# Reworking a Helical Minibinder Against a DUF5071 Domain Protein

The target is a DUF5071 domain-containing protein from Lachnospiraceae; DUF marks a domain of unknown function. Every structure and outcome described here is a model's prediction, not a laboratory measurement.

Target sequence: MTVDIDTLYEMLDEEQPIEIQEAALREARKIKSLSVLMQPVEYKLSWKNCAKVICEKNDEELNNYTYEMLEWLQDLNWPGAFLIMERLEKMDPQLLVHAFIYKVK

Starting binder, 72 residues: DERREILERIEDIGQEAIDNVLDYLRLVRALEASPDPGSPEARRELEREEREYRRRMRELFRQFREAAALLQ

Here is the predicted structure of the unmutated complex.
Amino acid sequence: MTVDIDTLYEMLDEEQPIEIQEAALREARKIKSLSVLMQPVEYKLSWKNCAKVICEKNDEELNNYTYEMLEWLQDLNWPGAFLIMERLEKMDPQLLVHAFIYKVK
Amino acid sequence: DERREILERIEDIGQEAIDNVLDYLRLVRALEASPDPGSPEARRELEREEREYRRRMRELFRQFREAAALLQ
Repeated sequence: MTVDIDTLYEMLDEEQPIEIQEAALREARKIKSLSVLMQPVEYKLSWKNCAKVICEKNDEELNNYTYEMLEWLQDLNWPGAFLIMERLEKMDPQLLVHAFIYKVK
Repeated sequence: DERREILERIEDIGQEAIDNVLDYLRLVRALEASPDPGSPEARRELEREEREYRRRMRELFRQFREAAALLQ
């Protein structure tokens, strides 16, 4: 990734021109550590596009982030929350049951 | 033993959070499929259920933090 993370969040802003958002989404898909996409502090307008990238990942890729996804659902008015909620519904329930236990390890 | 019981409680809290999410989604989808989803009565019911969902979810995260602190 040749773009610094703050610049990426600014490009992921849902109010940016669509071409900028699409370029940012392509860069965000390359991110290996999904924690940087989990409700980035100071960049709330990027959350919806961050959620879109997260929702593209398979269950194995999301397994270690189920706590953060549930945390996103504490306020359904938060950008991206419904996308995250719908993604969790499709997830293997066995992966979800360990979310809180995994967090305390 | 005390540690094992705390971990079991944490797992129960997590399952309750998951159930709260799925129960709410079921209600939203049932309302959207109803004959008059835009009626004032339907909107008030959704608003009530959303408030109860949010209150329960926040309480579950509070309970998690309390239980997790006992493991420290």

The site on the target is built mostly from helices, with one short loop, D75 to N77. Its greasy surface includes Y67, L70, L73, F82, M85, L96, F100 and I101. Acidic residues, among them E71, D75, E86 and E89, sit within or beside it.

Two binder helices cover this site. On helix 1, I10, I18, V21 and L25 face the target's greasy side chains, while R29 forms a salt bridge with E89. On helix 2, F61 and F64 lie against the aromatic patch around Y67 and F100, Y53 reaches the backbone of L73, and R58 pairs with D75. The starting binder is the first template. Each variant was compared with the template of the moment and replaced it only if it was predicted to do better.

## E11->D/A17->G/F61->D

In the template, binder E11 lay against target I101, A17 lightly touched F100, and F61 filled a pocket formed by Y67, L70, E71, Q74 and F100. The three replacements shortened an acid, removed a methyl group and put a charge in place of an aromatic ring.

Scoring of E11->D/A17->G/F61->D against the target placed it far below the running best in predicted binding, so the template stayed as it was. The model gave no trustworthy placement for the variant, so its new contacts cannot be read. A likely contributor is the negative charge of D61, set among greasy residues and close to the acidic E71.

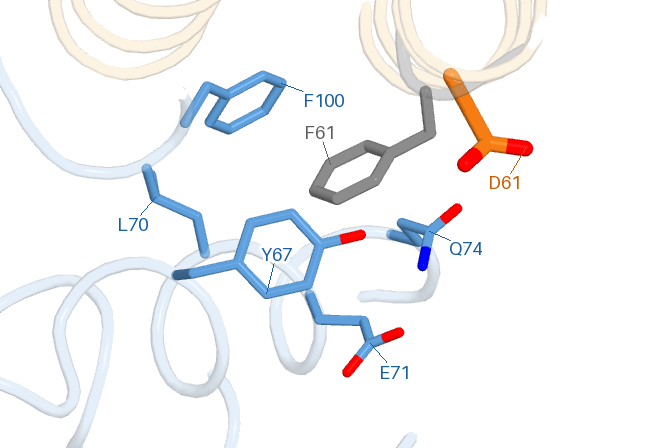
F61->D, with the variant laid onto the template's pose: old side chain gray, new one orange, and target residues Y67, L70, E71, Q74 and F100 blue. Here and below, any dashes link polar atoms that lie close in one sampled model; the text counts only contacts that most of the models share.

## I10->F/R29->K/F61->M

Binder I10 touched target F100, I101 and V104; R29 held its salt bridge with E89; F61 sat in its pocket. The replacements enlarged I10, exchanged one positive charge for another, and gave position 61 a flexible, greasy chain without a ring.

Engagement of the target by the I10->F/R29->K/F61->M variant was predicted to wane sharply, and the template was kept. Again no reliable pose came back. Methionine is greasy too, so polarity cannot be the objection at 61; the loss of the aromatic ring may matter, but the three changes cannot be separated.

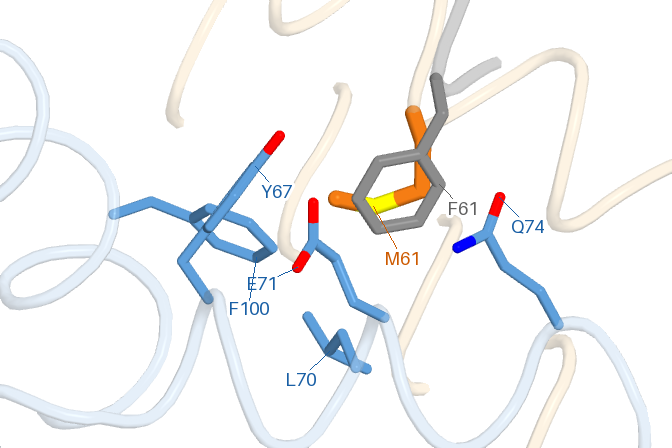
F61->M beside target residues Y67, L70, E71, Q74 and F100.

## Y53->M/A68->V

Binder Y53, on helix 2, made a hydrogen bond to the backbone of target L73 and rested on L76. A68, further along the helix, only grazed V104. One replacement removed a hydroxyl and a ring; the other added a little bulk.

Y53->M/A68->V was predicted to be strongly unfavorable for binding, and the template did not change. The model could not settle the variant against the target. Methionine's side chain cannot make the hydrogen bond that tyrosine made, which is a plausible part of the loss, though A68->V may also have contributed.

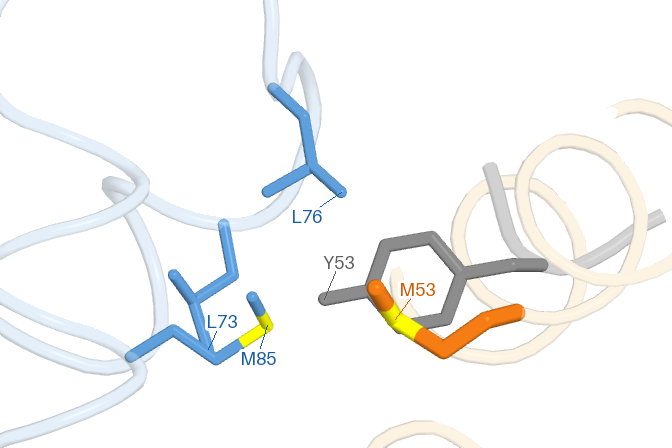
Y53->M beside target residues L73, L76 and M85.

## I18->V/Y24->H

Both positions are on helix 1. Binder I18 touched target L96, and Y24 lay against L76 and M85. Valine is slightly smaller than isoleucine, and histidine is a smaller, more polar ring than tyrosine.

Scoring of I18->V/Y24->H against the target placed it above the running best in predicted binding, by a plain margin. This variant became the new template. V18 now met P93, L96 and V97, and H24 kept both of Y24's contacts. Nearby, Q15 gained V97 and L25 gained F82, while L7 and I13 lost their firm contacts with I101 and F100. The smaller V18 may have allowed a closer fit, but the two replacements were not tested apart.

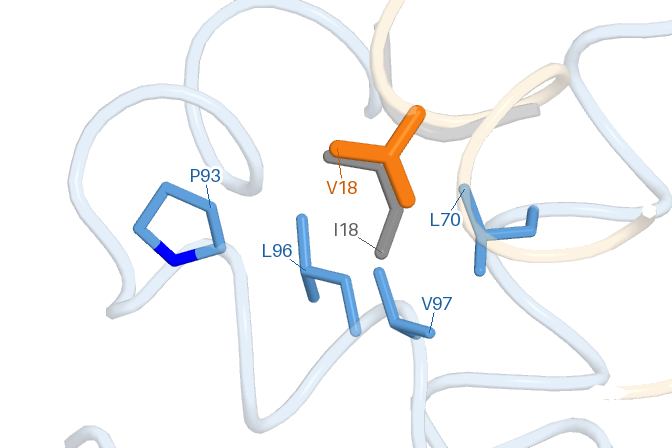
I18->V beside target residues L70, P93, L96 and V97.

## L25->K/F61->A/A68->P

In the new template, binder L25 touched target F82, M85 and E89; F61 still filled its pocket, and A68 grazed V104. The replacements introduced a charge at 25, cut 61 back to a methyl group, and placed a proline within helix 2.

Engagement of the target by the L25->K/F61->A/A68->P variant was predicted to wane sharply, leaving the template in place. No dependable pose was found. Proline commonly disrupts helices, so the binder's own fold may have suffered along with its contacts.

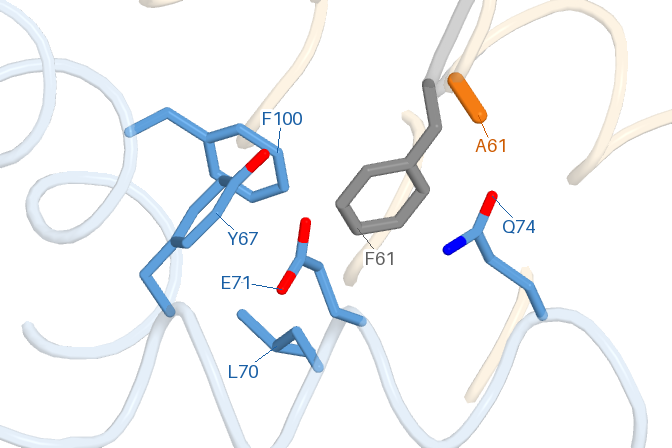
F61->A, with the variant laid onto the template's pose, beside target residues Y67, L70, E71, Q74 and F100.

## L25->I/F61->G/F64->M

Binder L25 and F61 had the contacts just described, and F64 touched target Y67, F100, K103 and V104. This variant reshaped a greasy side chain at 25, removed the side chain at 61 and replaced the ring at 64 with a flexible chain.

L25->I/F61->G/F64->M was predicted to be strongly unfavorable for binding, and the template carried on. The model offered no pose worth interpreting. Two neighboring aromatic rings disappeared together, which probably left much of the greasy patch uncovered; the share owed to each cannot be assigned.

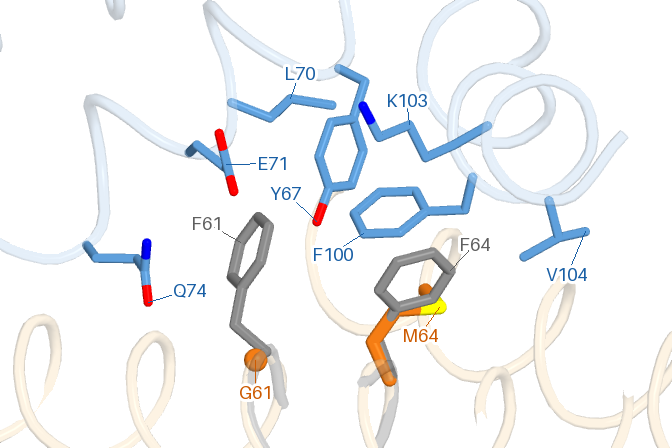
F61->G and F64->M, with the variant laid onto the template's pose, beside target residues Y67, L70, E71, Q74, F100, K103 and V104.

## I10->A/L25->I/Y53->H

Binder I10 touched target F100, I101 and V104, and L25 touched F82, M85 and E89. Y53 bonded to the backbone of L73 and now lay against both L76 and M85.

Scoring of I10->A/L25->I/Y53->H against the target placed it far below the running best in predicted binding, so the template held. Here the pose was readable. A10 kept only a faint touch on V104, I25 lost F82, and H53 kept the backbone hydrogen bond but not L76 or M85. V21 and H24 also lost M85. The smaller side chain at 10 and thinner greasy contact overall are the likely trouble, with no single replacement to blame.

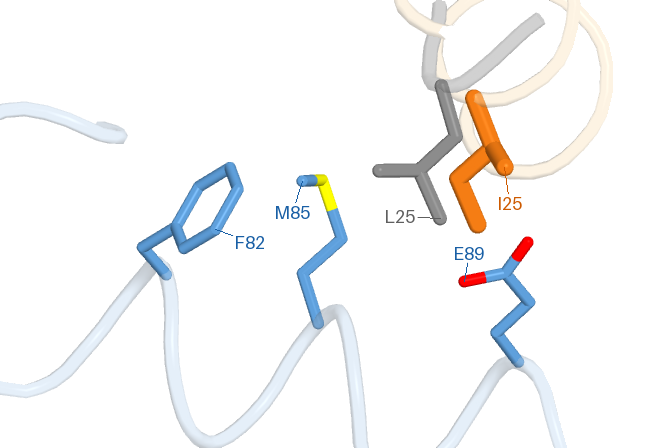
L25->I beside target residues F82, M85 and E89.

## V21->F/M57->N/F61->A

Binder V21 touched target L73 and M85, M57 touched L73 and Q74, and F61 occupied its pocket. The replacements added a large ring at 21, a polar amide at 57 and a bare methyl group at 61.

Engagement of the target by the V21->F/M57->N/F61->A variant was predicted to wane sharply, and the template was retained. The pose was too uncertain to read. F61->A removes much greasy surface, a reasonable suspect, but the bulk at 21 and the polarity at 57 could each have hurt.

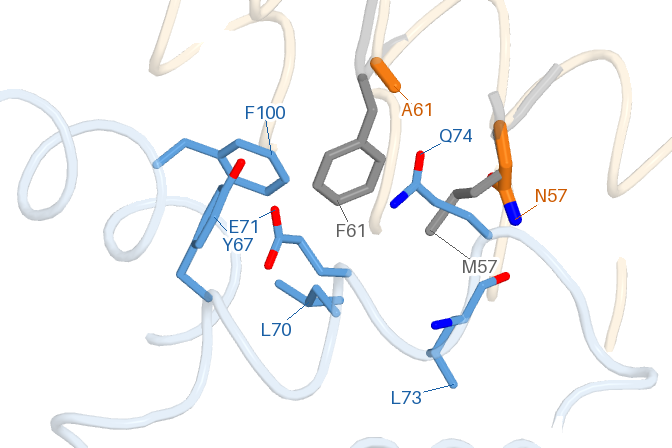
M57->N and F61->A, with the variant laid onto the template's pose, beside target residues Y67, L70, E71, L73, Q74 and F100.

## E11->I/F61->I

Binder E11 lightly touched target V97, H98 and I101, while F61 filled the pocket lined by Y67, L70, E71, Q74 and F100. Both positions received the same branched, greasy residue.

E11->I/F61->I was predicted to be strongly unfavorable for binding, and the template remained. No reliable placement emerged. Isoleucine is greasy but lacks a ring, so greasiness alone may not satisfy position 61; E11->I clouds that reading.

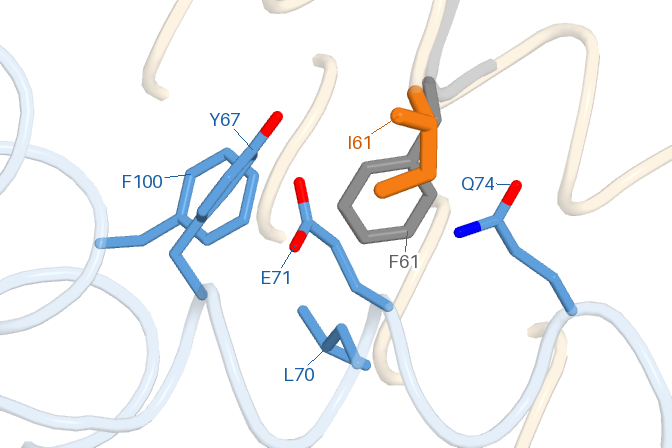
F61->I beside target residues Y67, L70, E71, Q74 and F100.

## Y53->L/R54->H

These neighbors on helix 2 face the target's loop. Binder Y53 bonded to the backbone of L73 and touched L76 and M85; R54 lay against D75.

Scoring of Y53->L/R54->H against the target placed it far below the running best in predicted binding, so the template was unchanged. L53 held no lasting contact. H54 did well locally, touching D75 and L76 and bonding to the backbone of L76, and R58 gained contacts with Q74. Yet V21 lost M85, L22 lost E89 and L25 lost F82. Leucine cannot replace tyrosine's hydrogen bond, and the gains at the loop apparently did not compensate.

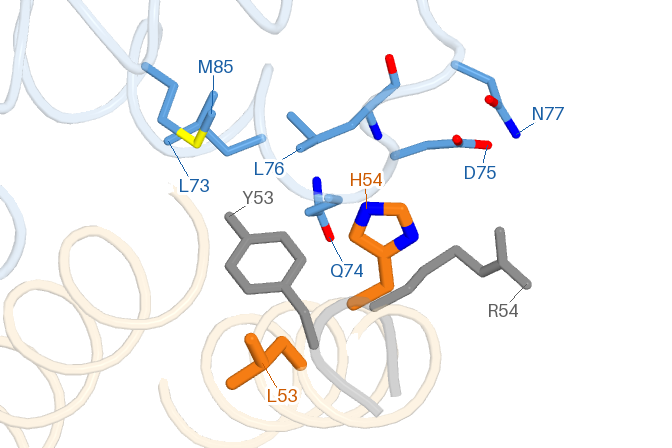
Y53->L and R54->H beside target residues L73, Q74, D75, L76, N77 and M85.

## E11->R/L25->Q

Both positions are on helix 1. Binder E11 lightly touched target V97, H98 and I101, and L25 rested on F82, M85 and E89. One replacement reversed a charge; the other exchanged a greasy side chain for a polar one.

Engagement of the target by the E11->R/L25->Q variant was predicted to wane sharply, and the template stood. Neither R11 nor Q25 kept a lasting contact. A polar amide is poorly suited to the greasy F82 and M85, which may explain part of the drop.

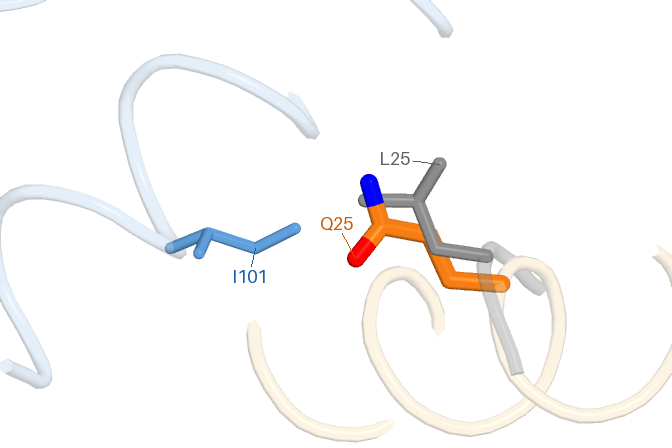
L25->Q, with the template binder laid onto the variant's pose, beside target residue I101.

## L7->I/Y53->E

Binder L7 lightly touched target I101 and V104. Y53 had its hydrogen bond to the backbone of L73 and its contacts with L76 and M85.

L7->I/Y53->E was predicted to be strongly unfavorable for binding, so the template stayed. The model produced no firm pose. L7->I is a mild change of shape, whereas E53 puts a negative charge beside greasy side chains, making it the likelier problem, though this was not isolated.

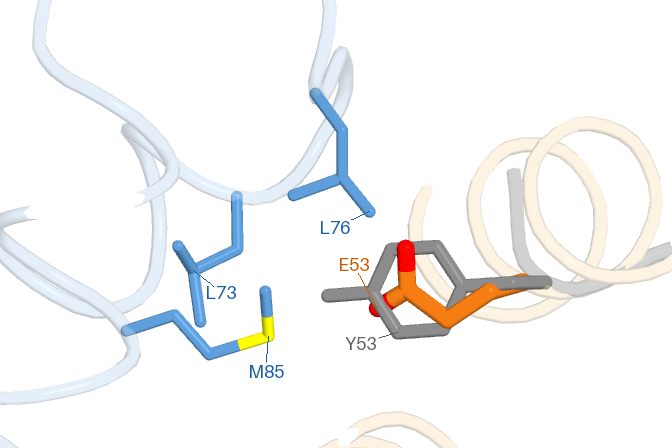
Y53->E beside target residues L73, L76 and M85.

## Q15->R/E50->K/R54->N

Binder Q15, on helix 1, touched target V97. On helix 2, E50 had no lasting contact and R54 lay against D75. The replacements turned a neutral residue positive, an acid into a base, and a long positive side chain into a short amide.

Scoring of Q15->R/E50->K/R54->N against the target placed it above the running best in predicted binding, again by a plain margin, and it became the template. K50 now touched L76 and hydrogen-bonded to N77. N54 bonded to D75 and to the backbone of L76, and R58 gained contact with Q74. R15 only grazed V97. The new polar contacts at the loop probably helped, but the three replacements share the credit.

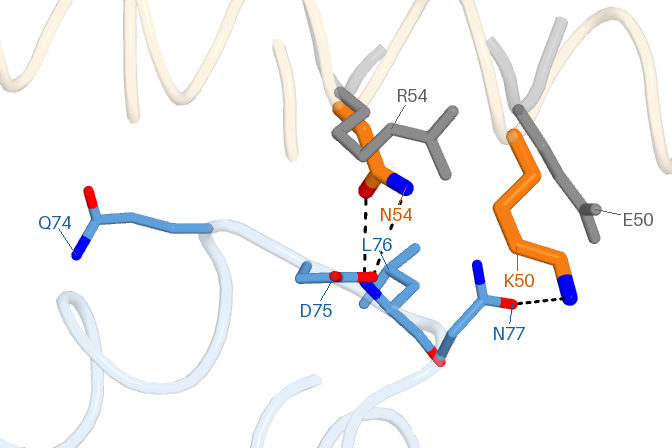
E50->K and R54->N beside target residues Q74, D75, L76 and N77.

## I10->Y/L22->K/V28->L

Binder I10 touched target F100, I101 and V104, L22 lay against E89, and V28 grazed F82. All three positions are on helix 1.

Engagement of the target by the I10->Y/L22->K/V28->L variant was predicted to wane sharply, and the template persisted. Y10 kept all three contacts, and L28 still grazed F82, but K22 lost its hold on E89. Elsewhere V18 lost P93, V21 lost L73 and L25 lost F82, while I13 gained F100 and R15 gained V97. These shifts suggest a poorer fit along helix 1, but do not fully explain so large a drop.

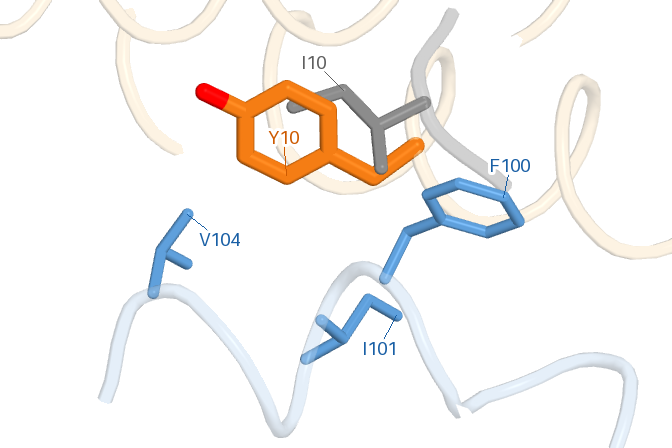
I10->Y beside target residues F100, I101 and V104.

## V21->A/R29->Q/K50->G

Binder V21 touched target L73 and M85, R29 formed its salt bridge with E89, and K50 touched L76 and bonded to N77. Each replacement removed size, charge or both.

V21->A/R29->Q/K50->G was predicted to be strongly unfavorable for binding, and the template was kept. A21 only grazed L73 and M85, Q29 and G50 held nothing lasting, and Y53 lost its hydrogen bond and M85. Neutral glutamine cannot form a salt bridge with E89, one likely cost among several.

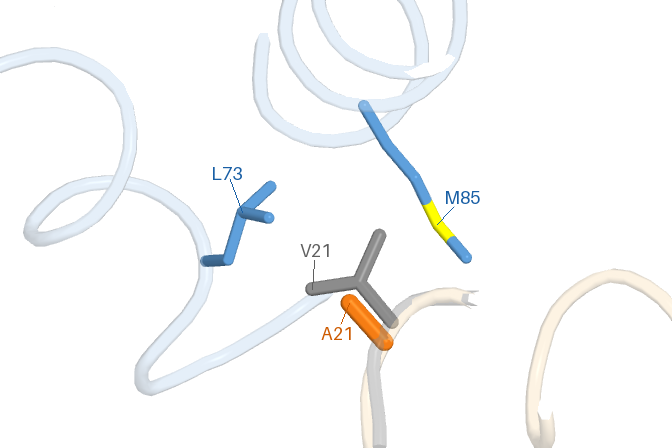
V21->A beside target residues L73 and M85.

## I6->T/R65->D

Binder I6 had no lasting contact with the target, and R65 only grazed Q74.

Scoring of I6->T/R65->D against the target placed it about level with the running best in predicted binding, so the template was not replaced. Neither T6 nor D65 made a lasting contact. With so little at stake at either position, a small effect is unsurprising.

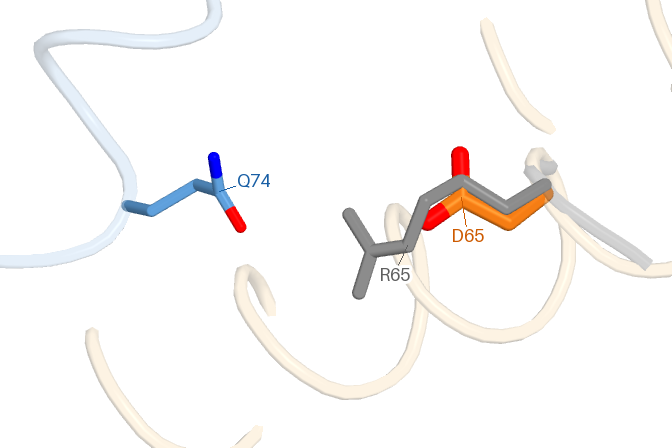
R65->D beside target residue Q74.

## The final design

The best design overall is the Q15->R/E50->K/R54->N variant, which also carries I18->V/Y24->H. It was predicted to bind plainly better than the starting binder, with a confidently modelled interface.

Final binder: DERREILERIEDIGREAVDNVLDHLRLVRALEASPDPGSPEARRELEREKREYNRRMRELFRQFREAAALLQ

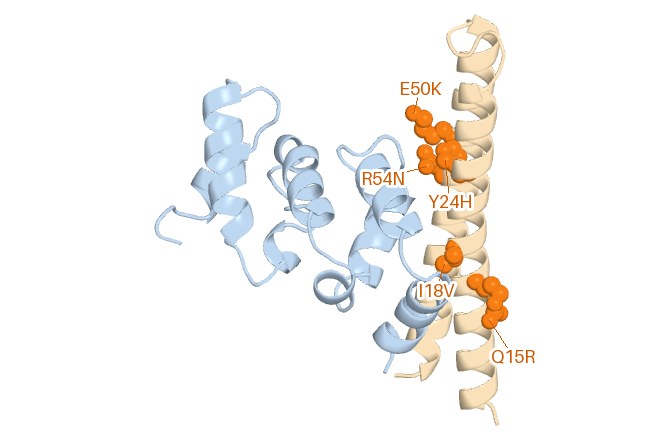
The whole final complex, with the target pale blue, the binder pale orange, and side chains that differ from the start shown as orange spheres.

## What this target wants from a binder

The predictions favor an aromatic residue at 61, against Y67, L70 and F100. Aspartate, methionine, alanine, glycine and isoleucine all accompanied large predicted losses there, though always alongside other changes. Phenylalanine at 64 is also worth keeping, on thinner evidence.

At 53, tyrosine combines a hydrogen bond to the backbone of L73 with contact on L76 and M85. Methionine, histidine, leucine and glutamate each appeared in much weaker variants, even though histidine kept the hydrogen bond.

Helix 1 appears to need well-fitted greasy residues: isoleucine at 10, valine at 18 and 21, and leucine at 25. Changes at 10, 21 and 25, whether larger, smaller or more polar, came with large predicted losses, never in isolation. Arginine at 29 suits the acidic E89.

Around D75 to N77, the predictions favor polar side chains that can hydrogen-bond, such as lysine at 50 and asparagine at 54, with R58 pairing with D75. Positions 6 and 65 look tolerant. The changes to avoid are charges in the greasy patches, lost aromatic rings at 61, and local gains bought by giving up Y53.